# Designing a minibinder for ribosome-binding factor A

The target is ribosome-binding factor A from unclassified Chlamydiota.

Target sequence: MKKNRINRVNSLLKEVISEVIRKDIYDPEISNFLTITKVSVSKDLRNAKVYVSVIGDNREKTINALQQKSKEIYAIASKKVVLRYFPVLTFLLDDSMDKLQKIEDILKDIKKNV

Starting binder: SPEEEESEARFNRAFDEAMAAYREVRARSRREESGEGSREDTIRLLREFQRVMAVLDQALEEDERRASQ

Computed backbone of the complex, before any changes:
């Protein structure tokens, strides 16, 4: 699969999956303050990692609920997009902001000790 | 190569059309949720999106098949 084409598919799936979760999935354990930050589809189009950032303290509950609903999300999204091999979805936490904050805290401590 | 660049340009333009069509579906669907739009318009836009996606699906399937050879 050409890299540019995979990136295009990633972008489309990000928008479609985001809307399916917002509109069509009703689960109180899924936070209203989630954002899909990245979608990474495999080269054979059979699997996709969906990275999710959650504001607040409901991160683990949200990811667990999304994963429990992954087949429902897949079924709804696949009907809208009409791909022959719509990927199976795996939801993962995106902790990149936490890592950036930790790095900033380390840098701030270094500046204080200089 | 020029031929590979033109093929990718055509794919990119078609995919941009598909993305724009999907965003119209989303916008219409959200207006329908608020009582301001017709369900028939949302369905029509969804079918347009799916028609463009069927063309792109064929190109993606061919890429996957060649990669597995």
């Amino acid at each position: 699969m050409k890299k540019n084409r995979i990136n295009r598919v990633n972008s489309l799936l990000k928008e479609v999956i985001s809307e399916v979760i917002r509109k069509d999935i009703y689960d109180p354990e899924i936070s209203n303050f989630l954002t899909i930050t990245k979608v990474s589809v495999s080269k054979d189009l059979r699997n996709a990692k969906v990275y999710v950032s959650v504001i607040g303290d409901n991160r683990e509950k949200t990811i667990n609920a999304l994963q429990q609903k992954s087949k429902e999300i897949y079924a709804i999204a696949s009907k809208k997009v009409v791909l022959r091999y719509f990927p199976v979805l795996t939801f993962l936490l995106d902790d990149s902001m936490d890592k950036l904050q930790k790095i900033e805290d380390i840098l701030k401590d270094i500046k204080k000790n200089v | 190569s020029p031929e590979e660049e033109e093929s990718e340009a055509r794919f990119n333009r078609a995919f941009d059309e598909a993305m724009a069509a999907y965003r119209e579906v989303r916008a219409r669907s959200r207006r329908e949720e608020s009582g301001e739009g017709s369900r028939e318009d949302t369905i029509r836009l969804l079918r347009e999106f799916q028609r463009v996606m069927a063309v792109l699906d064929q190109a993606l399937e061919e890429d996957e098949r060649r990669a597995s050879q």

Every structure and effect on binding described here is a computer prediction, not a measurement.

## The ends and middle of the interface

Round 1. What do E8L, Q50H, L60I and E64K do to the starting binder, the first baseline? Its E8 forms salt bridges with target K2 and R5, Q50 hydrogen-bonds to the backbone of target K79 and K80, L60 touches target M1, V9 and L45, and E64 meets target D44.

Prediction: They greatly impair binding, and no reliable complex emerges. Losing E8's charge pairs may contribute.

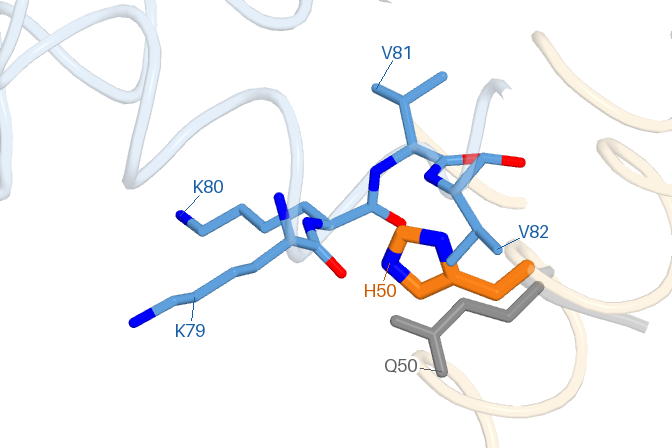
Q50H overlaid on the baseline pose near target K79 to V82, with the old side chain gray, the new one orange and target residues blue. In every panel, a dashed line is a polar contact in that particular model; only those that persist from model to model count as bonds in the text.

Round 2. What if E8A and L60I accompany F49L, which replaces a ring lying against target L12 and V81?

Prediction: Binding is severely impaired, leaving the binder's placement uncertain. Alanine cannot form salt bridges, and leucine may fill the ring's space poorly.

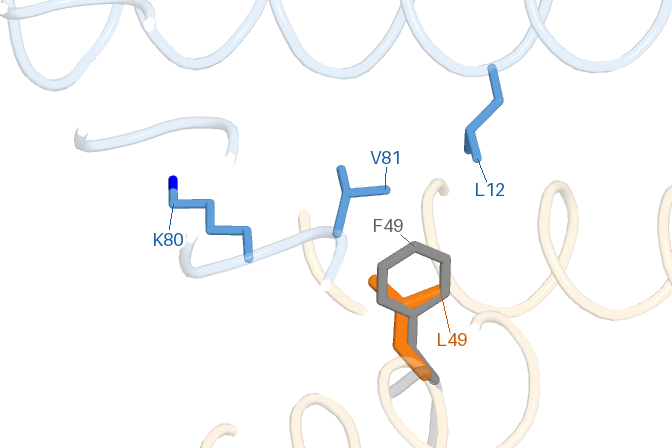
F49L overlaid on the baseline pose near target L12, K80 and V81.

Round 3. How do R26K, R30Y, Q50L and E61M fare? Binder R26, R30 and E61 pair with target E15, E19 and R84 respectively, while Q50 bonds to the target backbone.

Prediction: The set sharply impairs binding and gives no trustworthy pose. Removing polar partners from both binder helices is a plausible cause.

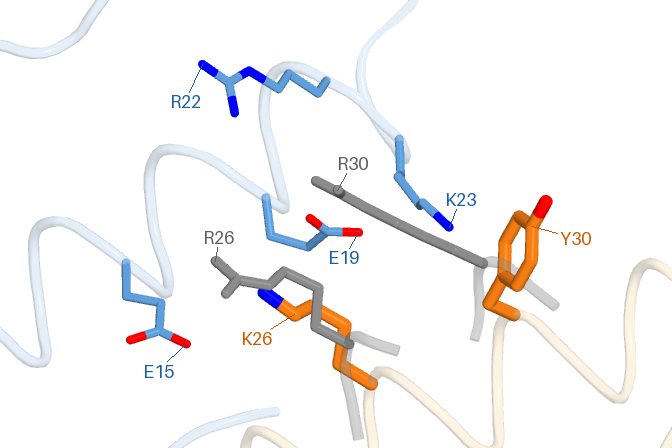
R26K and R30Y near target E15, E19, R22 and K23.

Round 4. What follows from M19W, R26H and S29Y? Binder M19 rests on target S11, L12 and E15, R26 pairs with target E15, and S29 hydrogen-bonds to target K23.

Prediction: Binding is heavily impaired, with no dependable arrangement. Tryptophan may crowd the target helix, and mostly neutral histidine is a poor stand-in for arginine.

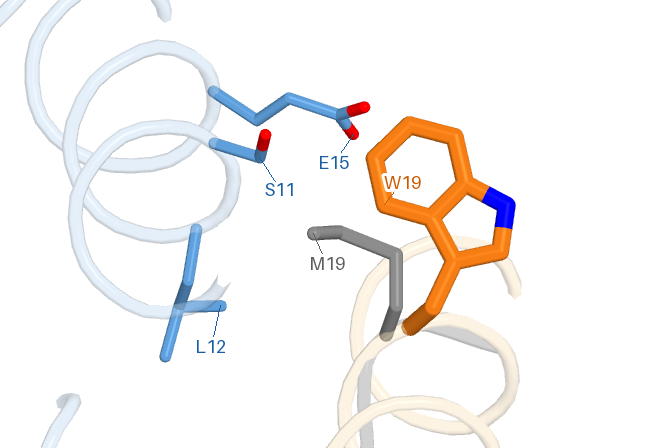
M19W overlaid on the baseline pose near target S11, L12 and E15.

Round 5. What about Y22I, F49N, Q50M and E64L? Binder Y22 covers target E15 and V16, F49 and Q50 meet the target stretch around V81, and E64 touches target D44.

Prediction: These mutations strongly impair binding, and the contacts cannot be read reliably. Losing both rings probably leaves hydrophobic target surface poorly covered.

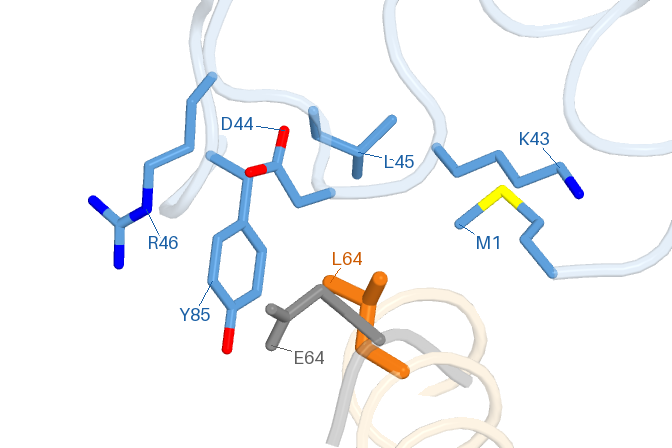
E64L near target M1, D44, L45 and Y85.

Round 6. How do F15M, Y22F and L60I fare? Binder F15 lies against target R8, V9 and L12, Y22 against target E15 and V16, and L60 against target M1, V9 and L45.

Prediction: Together they improve binding and become the baseline. M15 keeps the same partners, F22 adds target E19, and I60 retains only target M1. The salt bridge to target K2 passes from binder E8 to E4. Flexible methionine or the loss of tyrosine's hydroxyl may ease the fit, but neither is tested alone.

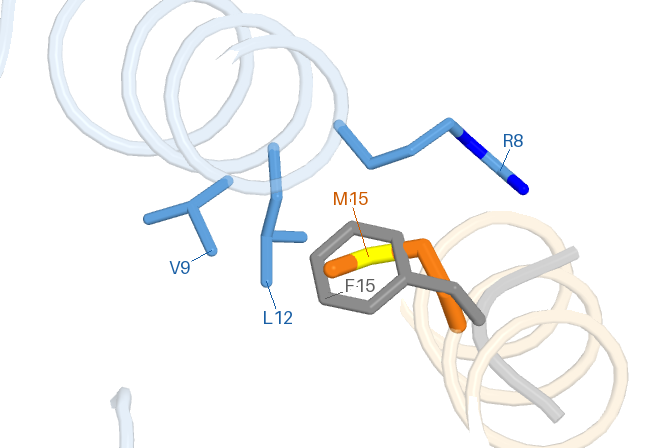
F15M near target R8, V9 and L12.

## The target's helix face and loops

Round 7. What do F22W, S29R, D57L and D63W change? Binder F22 covers target E15, V16 and E19, S29 bonds to target K23, and D57 and D63 pair with target R84 and R5.

Prediction: Binding is greatly impaired. W22 reaches target K80 and R29 pairs with target E19 and D24, but L57 and W63 offer only packing. The lost aspartate salt bridges may outweigh these gains.

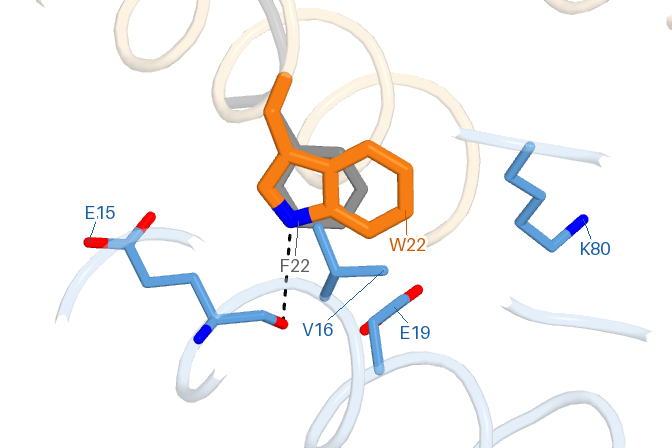
F22W near target E15, V16, E19 and K80.

Round 8. What happens with D16L, S29Q, R30S and F49D? Binder D16 and R30 pair with target R8 and E19, S29 bonds to target K23, and F49 now touches target K80 and V81.

Prediction: They severely impair binding, and the binder finds no convincing position. Likely costs are broken salt bridges and a charge placed against hydrophobic target V81.

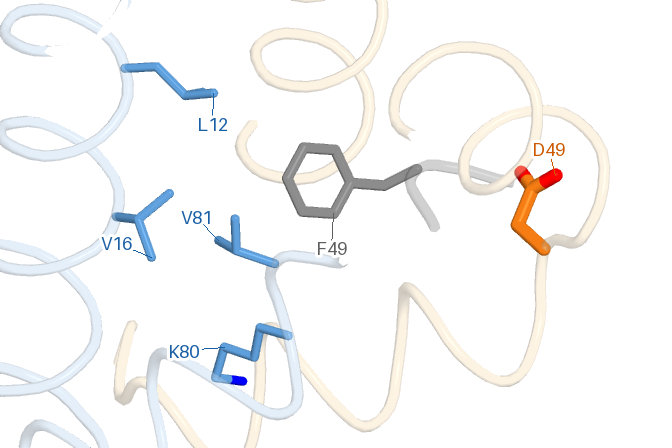
F49D overlaid on the baseline pose near target L12, V16, K80 and V81.

Round 9. What comes of R28A, Q50R, E64F and A67Q? Binder R28 and A67 have no lasting partners, Q50 meets target V82 and the K79 backbone, and E64 only grazes target L45.

Prediction: Binding improves, and all four mutations join the baseline. F64 nestles against target M1, D44, L45 and Y85, while Q67 hydrogen-bonds to the backbone of target M1. R50 keeps only target V82, and A28 makes no stable contact. The ring's new packing is a plausible reason, though it is not isolated.

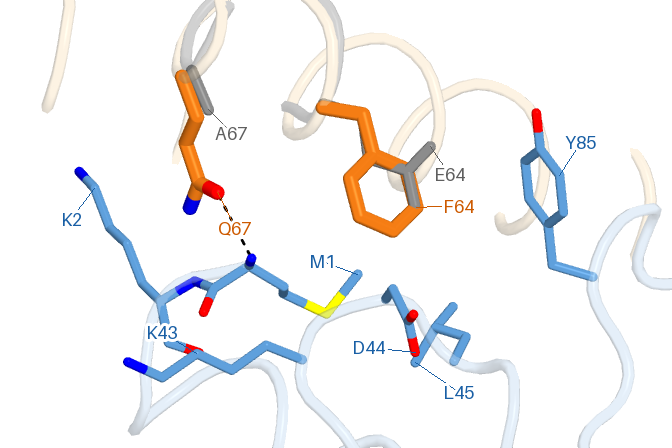
E64F and A67Q near target M1, D44, L45 and Y85.

Round 10. What if F11L, F22W, F49L and E61K come together? Binder F11 lies on target R5 and R8, F22 around target V16, and F49 on target K80 and V81, while E61 pairs with target R84.

Prediction: The combination sharply impairs binding, leaving the complex unresolved. K61 may repel target R84, and the leucines may cover less surface than the rings.

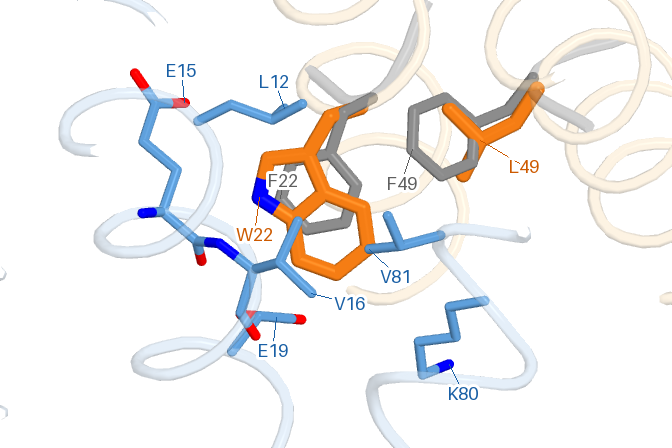
F22W and F49L overlaid on the baseline pose near target L12, V16, K80 and V81.

## The acidic patch and the target's N-terminal region

Round 11. How do F22R, R23Y and I60M fare? Binder F22 covers target E15, V16 and E19, R23 pairs with target E15, and I60 touches target M1 and L45.

Prediction: Binding is strongly impaired. R22 forms salt bridges with target E15 and E19, and M60 adds target L83, but Y23 has no steady partner and binder R30 loses its bridge to target E19. The new arginine seems to replace existing charge pairs at the cost of a hydrophobic ring.

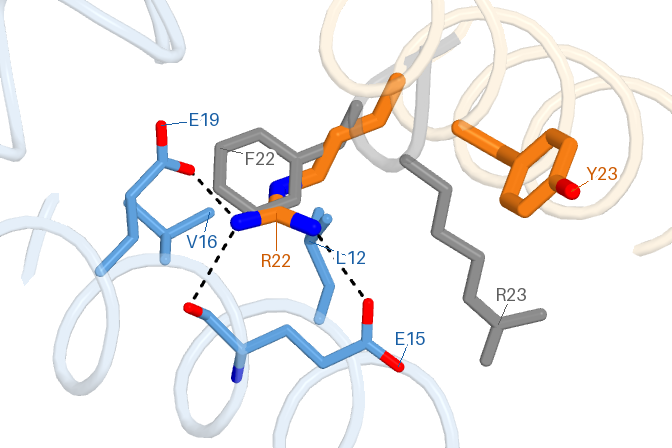
F22R and R23Y near target L12, E15, V16 and E19.

Round 12. What about E8A, M15F, M19L and R50E? Binder E8 engages target N4 and R5, M15 touches target R8, V9 and L12, M19 meets target S11 and L12, and R50 rests on target V82.

Prediction: They greatly impair binding. F15 keeps the same partners and L19 touches target L12 and E15, but A8 only brushes target R5 and E50 loses steady contact. The losses at 8 and 50 are the more evident suspects.

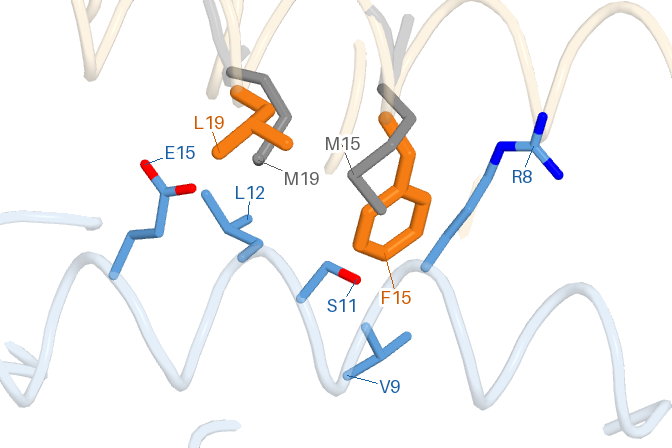
M15F and M19L near target R8, V9, S11, L12 and E15.

Round 13. What results from M15Y, R30E and D63W? Binder M15 spans target R8, V9 and L12, while R30 and D63 pair with target E19 and R5.

Prediction: Binding is heavily impaired. Y15 retains only target R8, E30 hardly reaches target R22, and W63 lies against target R5 and I6. Target R5 loses its salt bridges to both binder 8 and 63, which probably compounds the reduced packing at 15.

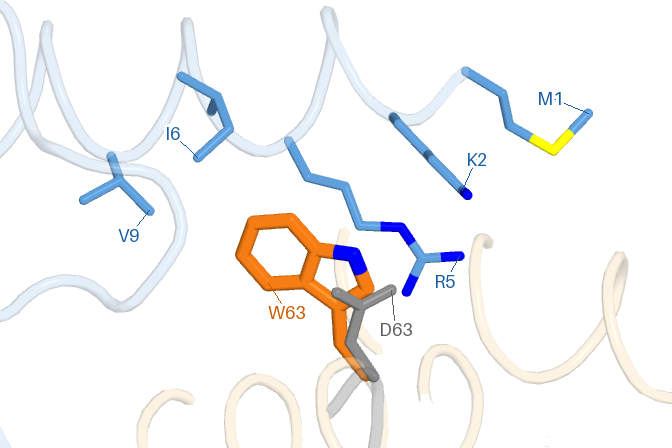
D63W near target M1, K2, R5, I6 and V9.

Round 14. What do E8R, F11Y, R23Y and F64Y do? Binder E8 and F11 meet target R5, R23 pairs with target E15, and F64 sits among target M1, D44, L45 and Y85.

Prediction: These mutations severely impair binding, with no credible docking. Arginine at binder 8 may repel target R5, and the added hydroxyls may lack partners.

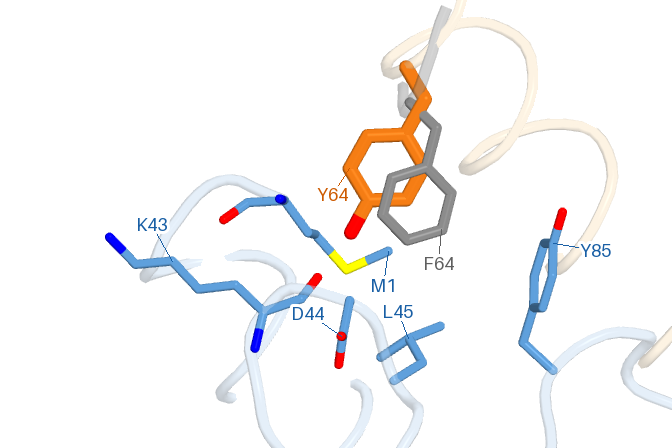
F64Y overlaid on the baseline pose near target M1, D44, L45 and Y85.

## Along both binder helices

Round 15. What follows from F22K, R26H, S29E and F64M? Binder F22 and R26 both contact target E15 and E19, S29 bonds to target K23, and F64 touches target M1, D44, L45 and Y85.

Prediction: The set impairs binding. K22 and E29 pair with target E19 and K23, but binder positions 23, 26 and 30 lose their salt bridges, and M64 misses target Y85. The new pairs apparently do not repay those losses.

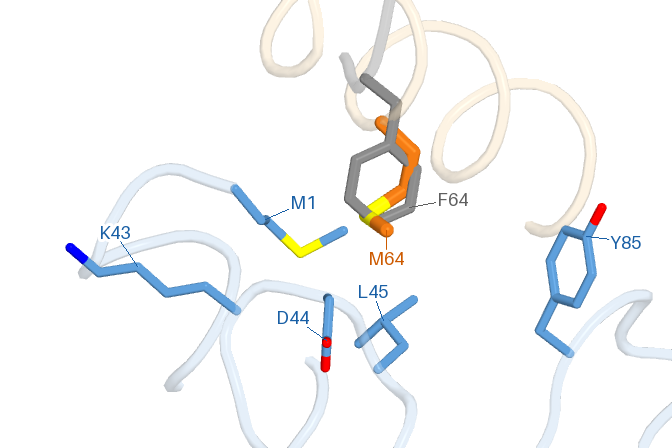
F64M near target M1, D44, L45 and Y85.

Round 16. How do E4Q, M15W, I60V and D63W fare? Binder E4 skims target K2, M15 covers target R8, V9 and L12, I60 touches target M1 and L45, and D63 pairs with target R5.

Prediction: Binding is sharply impaired, and the binder's position is unclear. Tryptophan may be too bulky at 15 and cannot replace the charge at 63.

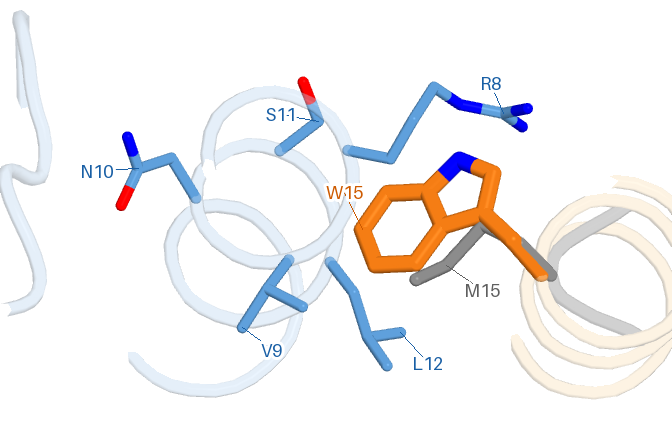
M15W overlaid on the baseline pose near target R8 to L12.

Round 17. What happens with E33Q, L56F, D57F and D63H? Binder E33, D57 and D63 pair with target R22, R84 and R5, while L56 scarcely reaches target L12.

Prediction: They greatly impair binding and yield no reliable structure of the pair. Taking acidic partners away from target arginines is a likely cause.

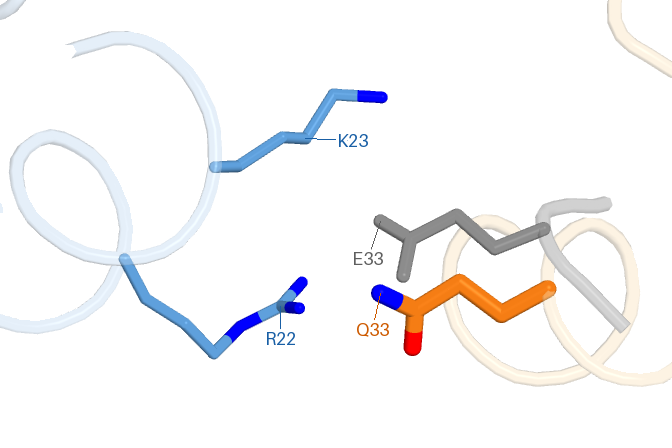
E33Q overlaid on the baseline pose near target R22 and K23.

Round 18. What comes of M15A, M19K and F22R? Binder M15 and M19 share target L12, and F22 covers target V16 and the neighboring glutamates.

Prediction: Binding is strongly impaired, with no well-defined complex. A tiny side chain and two charged ones probably suit this hydrophobic strip poorly.

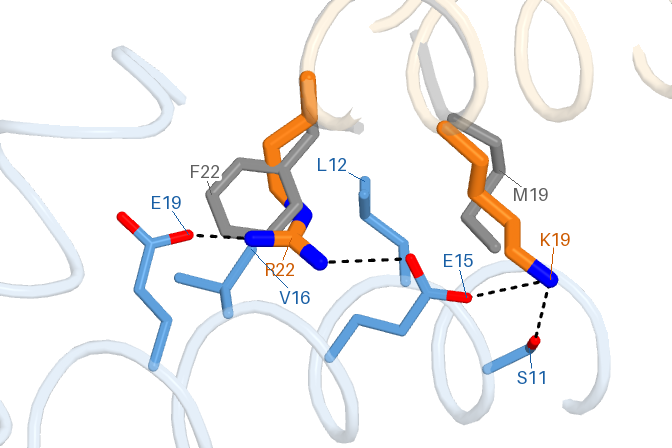
F22R and M19K overlaid on the baseline pose near target L12, E15, V16 and E19.

## The whole interface

The best predicted design comes from round 9 and carries F15M, Y22F, R28A, Q50R, L60I, E64F and A67Q.

Final binder: SPEEEESEARFNRAMDEAMAAFREVRAASRREESGEGSREDTIRLLREFRRVMAVLDQAIEEDFRRQSQ

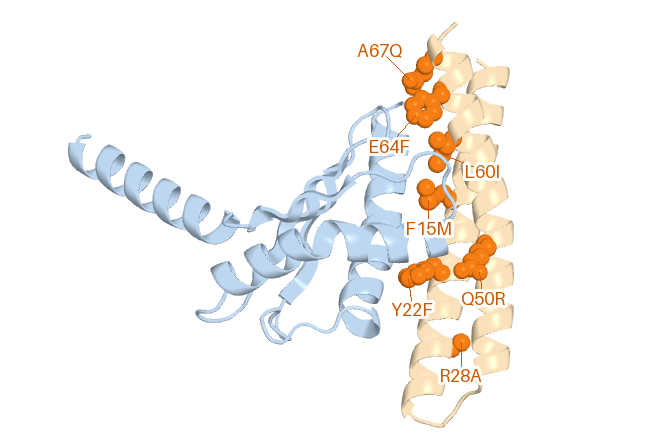
The final complex, with the target pale blue, the binder pale orange and side chains that differ from the start as orange spheres.

What does this target want from a binder? Every round changes several residues, so preferences at single positions are inferences.

The predictions favor a hydrophobic center: binder M15, M19, F22, F49 and M53 over target V9, L12, V16, V81 and L83. Near the binder's C-terminus, they favor I60 and aromatic F64 against target M1 and L45, with polar Q67 bonding to the target backbone.

Around this center they favor complementary charges. Acids at binder 8 and 63 face target R5, one at 16 faces target R8, and those at 57 and 61 face target R84. Arginines at binder 23, 26 and 30 meet target E15 and E19.

The predictions disfavor combinations that neutralize or reverse these charges, remove the ring at binder 49, put a charge at 22, or place tryptophan at 15, 19, 22 or 63.